# Minibinder design against a Chloroflexota response regulator

The target is a two-component system response regulator from Chloroflexota.

Target sequence: MRGNKILVVDDEPNIVRSLAFVFNKEGYQVSIAENGEEAMEMIRGSKPDILILDVMMPHKNGYDVCQEIKSDPGLKDIHVLMLTAKGQKGDREAALARGADEYISKPFSPIQVLDRVKELLT

Starting binder sequence: GESSFMSDEDLRFLVRFFRRRMKRKGMTLEELLDEAESTFRYMARTFGGEISEEELREILRKFREFVEEN

Backbone model:
Amino acid sequence: MRGNKILVVDDEPNIVRSLAFVFNKEGYQVSIAENGEEAMEMIRGSKPDILILDVMMPHKNGYDVCQEIKSDPGLKDIHVLMLTAKGQKGDREAALARGADEYISKPFSPIQVLDRVKELLT
Amino acid sequence: GESSFMSDEDLRFLVRFFRRRMKRKGMTLEELLDEAESTFRYMARTFGGEISEEELREILRKFREFVEEN
């Protein structure tokens, strides 16, 4: 077991469940949140090492969550991997401006996300 | 038979998230089972496996059992 804590945030149930399944099989401690407000509650209640964060969520979106985390001295060291929309020039720049550590454009497979997380942790 | 891609341990792990969602959304067990079926079909396709209707039925039977345990 790797021991790292991962929070996966996405309002699309099949995606978040598939990611959680893949990370759990690799020995990570995995939690999920289905929206940005839930994500912040969970982050403050139990700080993850890695946050897999979808951008396109209603109300508090992924950019809002990322910015809130990176502006908090107690949370800014969380590794944030953003899941962005394909082909949107502004999405990458917006993620980087808010301090995202990495990003993956949709479409992706859960295995691609796992591989990228493993690279971040080496 | 047994599902090739999902052990009982894997299923118990996923049940935790489904049970939490059921409570947060006020879902009936039938609604949860419909979502679980959709997720399991999606995961089978995504991870390169195929799932027979018999295998899916067995996973859903265990899913219901695990959800009802507590």

All structures and outcomes here come from computed predictions of the interface, with no measurement of affinity.

1. The first round makes the replacement F17L in helix 1 of the binder, where the phenylalanine rests against target strand residues S31 and I32. The change is predicted to be beneficial, and this design becomes the incumbent, the best so far and the base for further replacements. Leucine keeps the contact with I32 and gives up S31. A smaller aliphatic side chain may fit more easily against the isoleucine, although the contacts alone do not explain the gain.

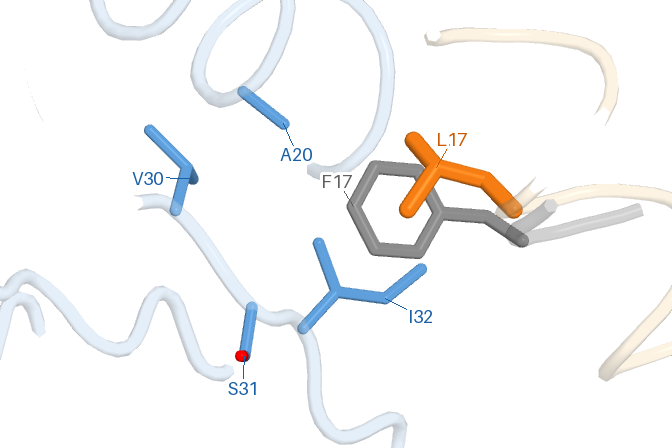
Binder replacement F17L, with the old side chain in gray, the new one in orange, and target A20, V30, S31 and I32 in blue. Dashes in these pictures mark polar contacts in a single prediction; the text follows the consensus of the predictions, so the two can differ.

2. L17I exchanges the new leucine, which lies against target I32, for its beta-branched isomer. Predicted affinity is about the same, so the incumbent keeps L17. Isoleucine also reaches I32, suggesting that this spot accepts either branching pattern in an aliphatic side chain of this size.

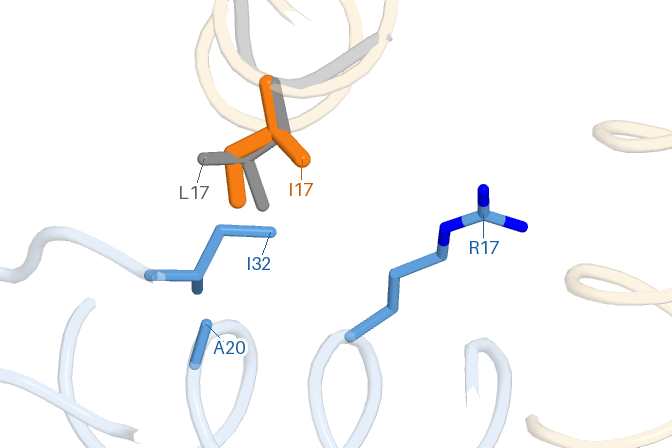
Binder replacement L17I beside target R17, A20 and I32.

3. K25R alters a helix 1 lysine that only grazes target E34. The replacement is predicted to be neutral and is not kept. Arginine forms a salt bridge with E34, but binder R21 already pairs with that glutamate, which may leave little to gain from another positive charge.

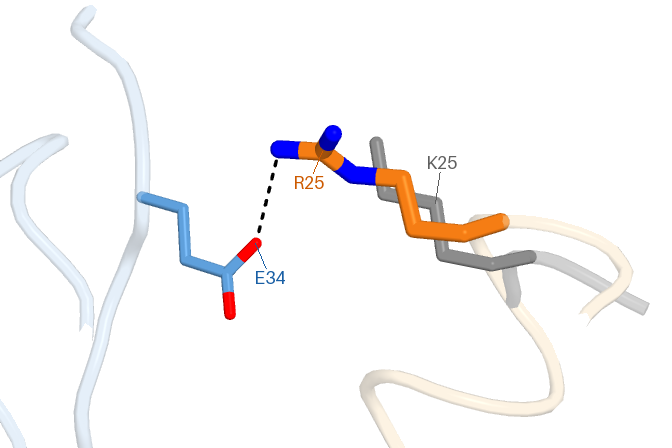
Binder replacement K25R with target E34.

4. In helix 2, F47Y adds a hydroxyl to a ring that sits against target S18, F21, V22 and P110. By the model, this design is less likely to bind, and the incumbent stands. Tyrosine retains F21, V22 and P110 and hydrogen bonds to the backbone of S18, while binder Y42 and M43 also come into contact with S18. Taking a hydroxyl out of water and into this largely nonpolar patch may cost more than the hydrogen bond returns, or the longer side chain may crowd the site.

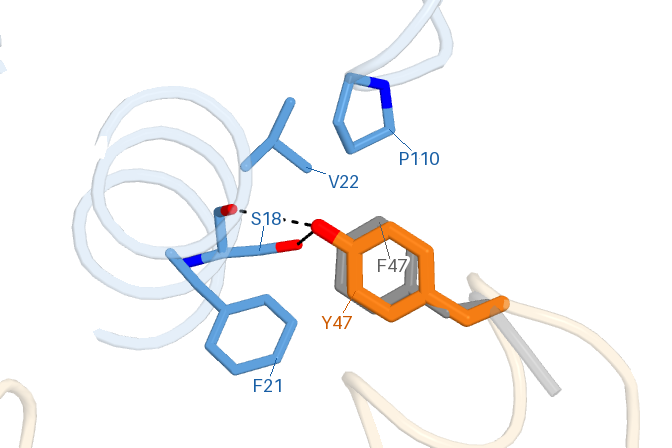
Binder replacement F47Y among target S18, F21, V22 and P110.

5. This round combines R16K/M43I/F47I. Binder R16 in helix 1 has no lasting contact with the target, while in helix 2, M43 touches target F21 and F47 touches target S18, F21, V22 and P110. Predicted affinity increases, and all three replacements join L17 in the new incumbent. K16 remains out of contact, I43 meets both S18 and F21, and I47 keeps only F21 and V22. Nearby, binder S38 gains a hydrogen bond to target N14, and binder Y42 settles against target I15 and S18. The compact isoleucines may let helix 2 seat better along the target, but no single replacement can be given the credit.

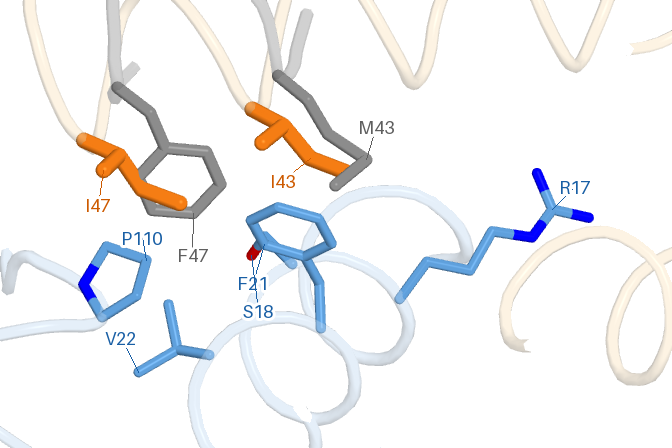
Binder replacements M43I/F47I with target R17, S18, F21, V22 and P110.

6. K25R is tried on the new incumbent, where the lysine again makes only glancing contact with target E34. The two designs score about level, and K25 stays. The salt bridge to E34 forms as it did in round 3, another sign that an extra ion pair here adds little.

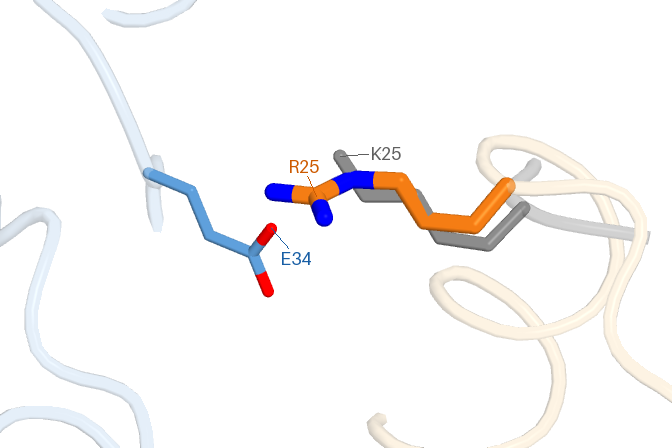
Binder replacement K25R next to target E34.

7. E35D shortens the helix 2 glutamate that forms a salt bridge with target R17. The change is predicted to be harmless, though it does not displace the incumbent. Aspartate preserves the bridge, so the pairing seems to tolerate a side chain shorter by one methylene.

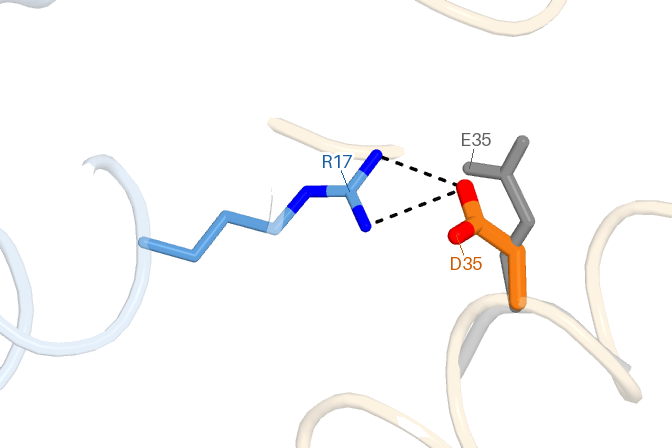
Binder replacement E35D with target R17.

8. E2P puts proline in the binder's N-terminal loop, in place of a glutamate with no persistent target partner. The design is about as likely to bind as the incumbent, by the model, and is set aside. Proline finds no partner either, although binder D10 gains a packing contact with target K25. Position 2 probably lies too far from the interface to matter much.

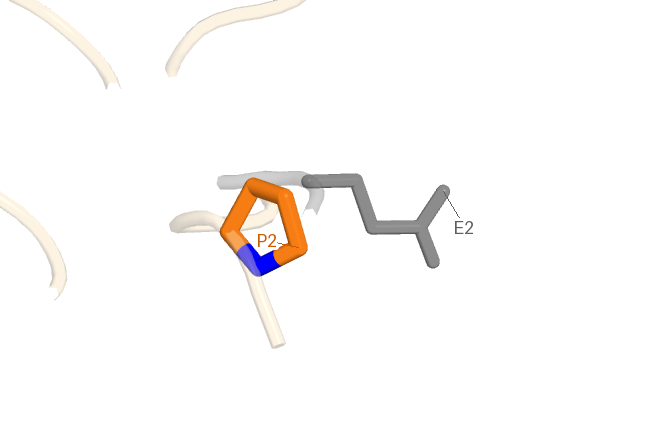
Binder replacement E2P, with no target residue close enough to be drawn.

9. E2P/S7T/E35D changes two loop residues that lack stable target contacts, together with the glutamate paired with target R17. The combination is predicted to be neutral, and none of it is carried forward. P2 stays clear of the target, T7 just brushes target K25, and D35 holds the salt bridge. The main interactions appear undisturbed, in line with rounds 7 and 8.

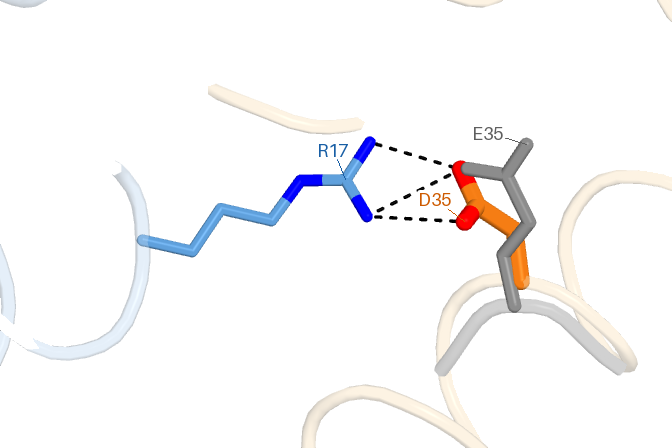
The binder's E35D replacement from round 9, beside target R17.

10. In S7T/E35D/G48I, binder S7 and G48 are loop residues without a regular target contact, and E35 is the partner of target R17. Predicted affinity hardly moves, leaving the incumbent in place. T7 again skims target K25, D35 keeps its bridge, and I48 does not engage the target, though its neighbor I47 now reaches target P110. The added hydrophobic bulk at position 48 presumably offers little because it has no target surface to cover.

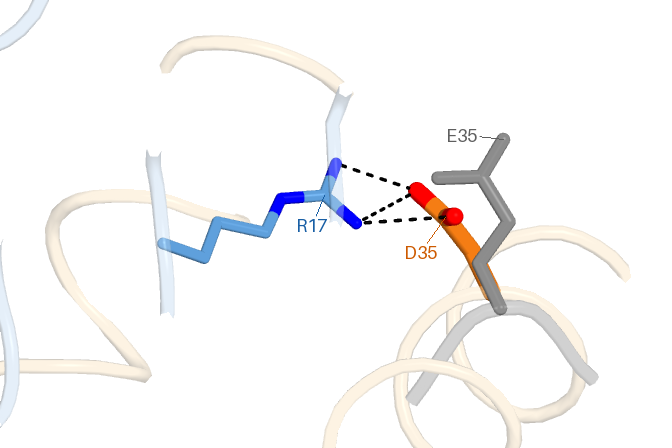
The binder's E35D replacement from round 10, beside target R17.

11. S38R places a long, charged side chain in helix 2, where serine hydrogen bonds to target N14. The design scores neither clearly above nor below the incumbent, which retains S38. Arginine loses the hydrogen bond and makes only slight contact with N14, while new packing appears between binder F5 and target F21, and between binder E35 and target R17. Either the serine's bond contributes little or these contacts offset its loss.

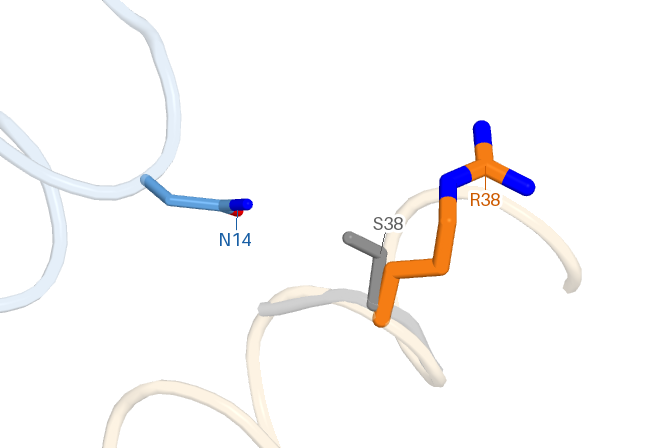
Binder replacement S38R with target N14.

12. L17I returns, now alongside the round 5 replacements, at the leucine that leans on target I32. It is predicted to be neutral, and leucine remains. Isoleucine preserves the I32 contact as in round 2, so the tolerance at this position appears independent of the changes in helix 2.

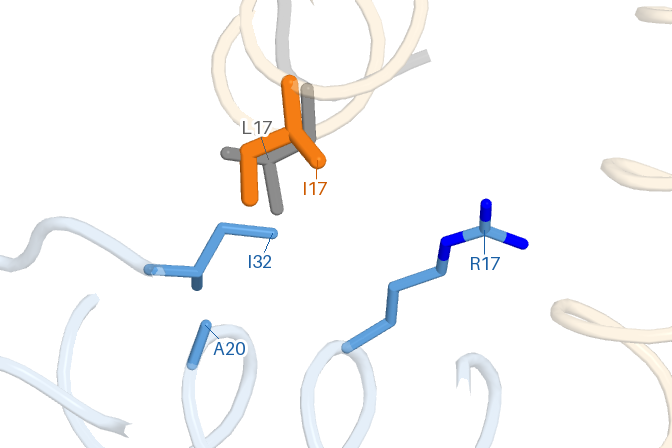
Binder replacement L17I near target R17, A20 and I32.

13. E35H substitutes histidine for the glutamate that is ion-paired with target R17. The replacement is predicted to be deleterious and is dropped. Histidine forms no salt bridge and has only marginal contact with target N14 and R17. Since aspartate is tolerated and the mostly uncharged histidine is not, negative charge is probably what matters at position 35.

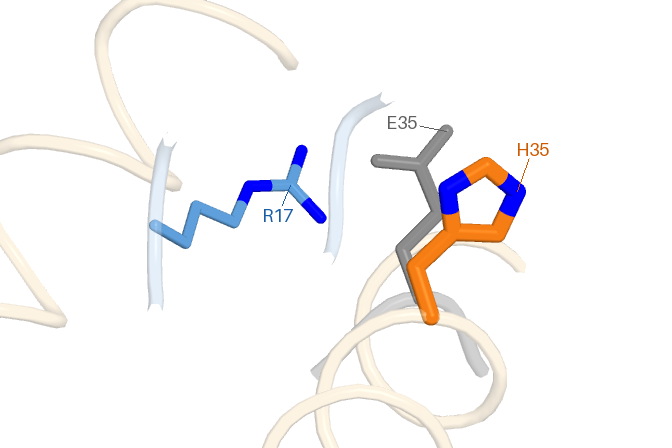
Binder replacement E35H with target R17.

14. F18K/R20N/T46V spans helices 1 and 2. Binder F18 lies against target R17, binder R20 forms a salt bridge with target E38, and binder T46 touches target P110. Predicted affinity decreases sharply, and the incumbent is unchanged. K18 still contacts R17 but brings a positive charge close to it, N20 loses hold of the target, and V46 keeps P110. Target R17 also loses its salt bridge with binder E35 and its hydrogen bond with binder T39, while binder R21 picks up a contact with target P13. Repulsion from K18 plausibly disrupts the network around R17, although this round cannot separate the three replacements.

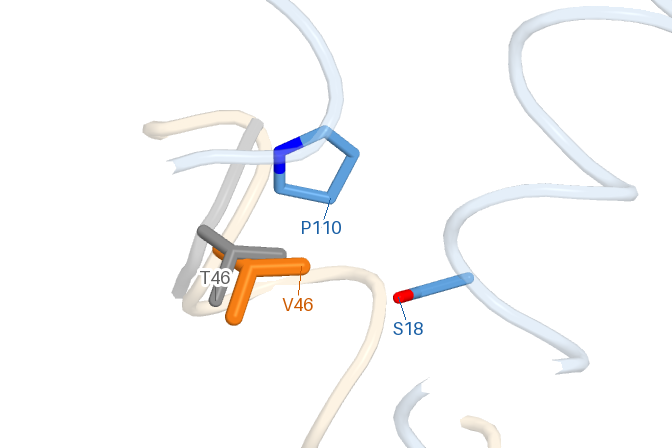
Binder replacement T46V with target S18 and P110.

15. F13E introduces an acid in helix 1, where the phenylalanine ring covers target A20, N24 and V30. This design scores below the incumbent and is discarded. Glutamate keeps only the contact with N24. The likely cost is the loss of nonpolar packing against A20 and V30, which a carboxylate is poorly suited to supply.

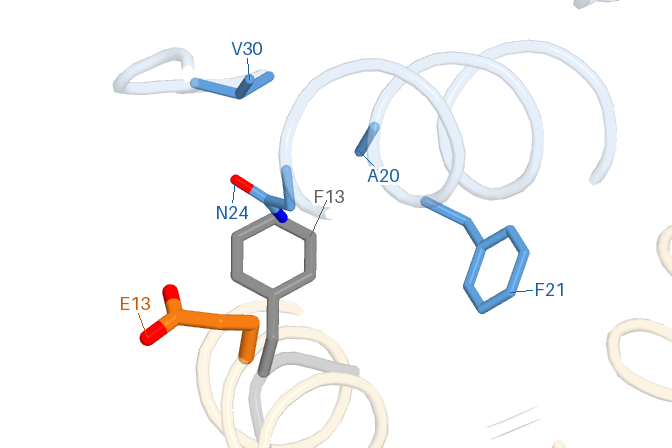
Binder replacement F13E among target A20, F21, N24 and V30.

16. E9Q removes the charge from a helix 1 glutamate that has no sustained contact with the target. The model finds binding about equally likely, and E9 stays. Glutamine is no more engaged than glutamate, suggesting that this charge has little bearing on the interface.

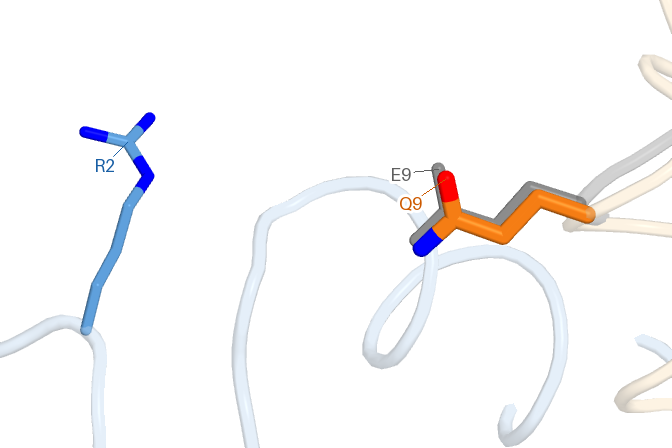
Binder replacement E9Q with target R2.

17. R24K changes the helix 1 arginine that bridges to both target E34 and E38. The swap is predicted to be harmless, but it is not adopted. Lysine pairs with E38 alone. The link to E34 seems dispensable, perhaps because binder R21 also serves that glutamate.

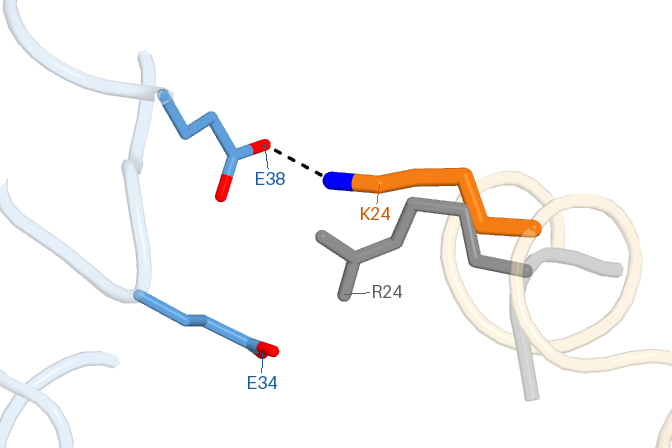
Binder replacement R24K with target E34 and E38.

18. R20K makes the same exchange one helical turn earlier, at an arginine paired with target E38. Predicted affinity is essentially unchanged, and the incumbent keeps R20. Lysine makes no lasting target contact, so this salt bridge appears unnecessary, possibly because binder R24 also reaches E38. Its loss alone is therefore unlikely to explain the large drop in round 14.

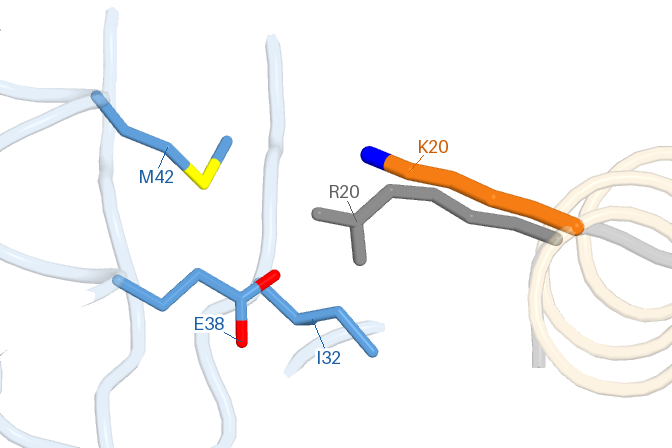
Binder replacement R20K near target I32, E38 and M42.

The best design overall is the incumbent from round 5, which carries R16K/F17L/M43I/F47I. It scores far above the starting design, and its interface is predicted with confidence.

Final binder sequence: GESSFMSDEDLRFLVKLFRRRMKRKGMTLEELLDEAESTFRYIARTIGGEISEEELREILRKFREFVEEN

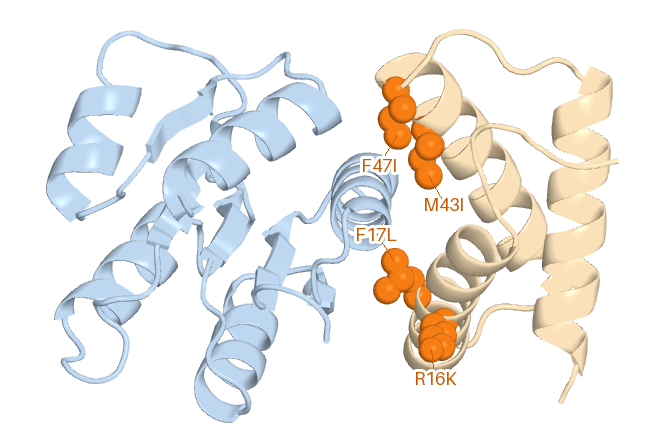
The whole final complex, with the target in pale blue, the binder in pale orange, and the side chains that differ from the start as orange spheres.

The predictions favor a binder that covers the target's hydrophobic surface with nonpolar side chains. Target F21 is central, contacted by binder M6, D10, L14, I43 and I47, with D10 also pairing with target K25. Isoleucines at binder positions 43 and 47 are favored as part of a set with K16, whereas tyrosine at 47 is disfavored despite its extra hydrogen bond. Binder position 13 does better with phenylalanine than glutamate over target A20 and V30, and position 17 suits leucine or isoleucine against target I32. Binder Y42 and T46 extend the packing to target I15, S18 and P110, though neither is varied alone.

Among the polar contacts, the predictions favor preserving the surroundings of target R17: an acid of either length at binder position 35 and, on less direct evidence, F18 alongside the arginine and T39 hydrogen bonded to it. Removing the negative charge at 35 is best avoided, as probably is a positive charge at 18. Binder R20, R21 and R24 face target E34 and E38, where the model is more forgiving, accepting lysine at either 20 or 24 and giving no clear reward for an added salt bridge from 25. The replacements tried at peripheral binder positions 2, 7, 9 and 48 bring no predicted gain.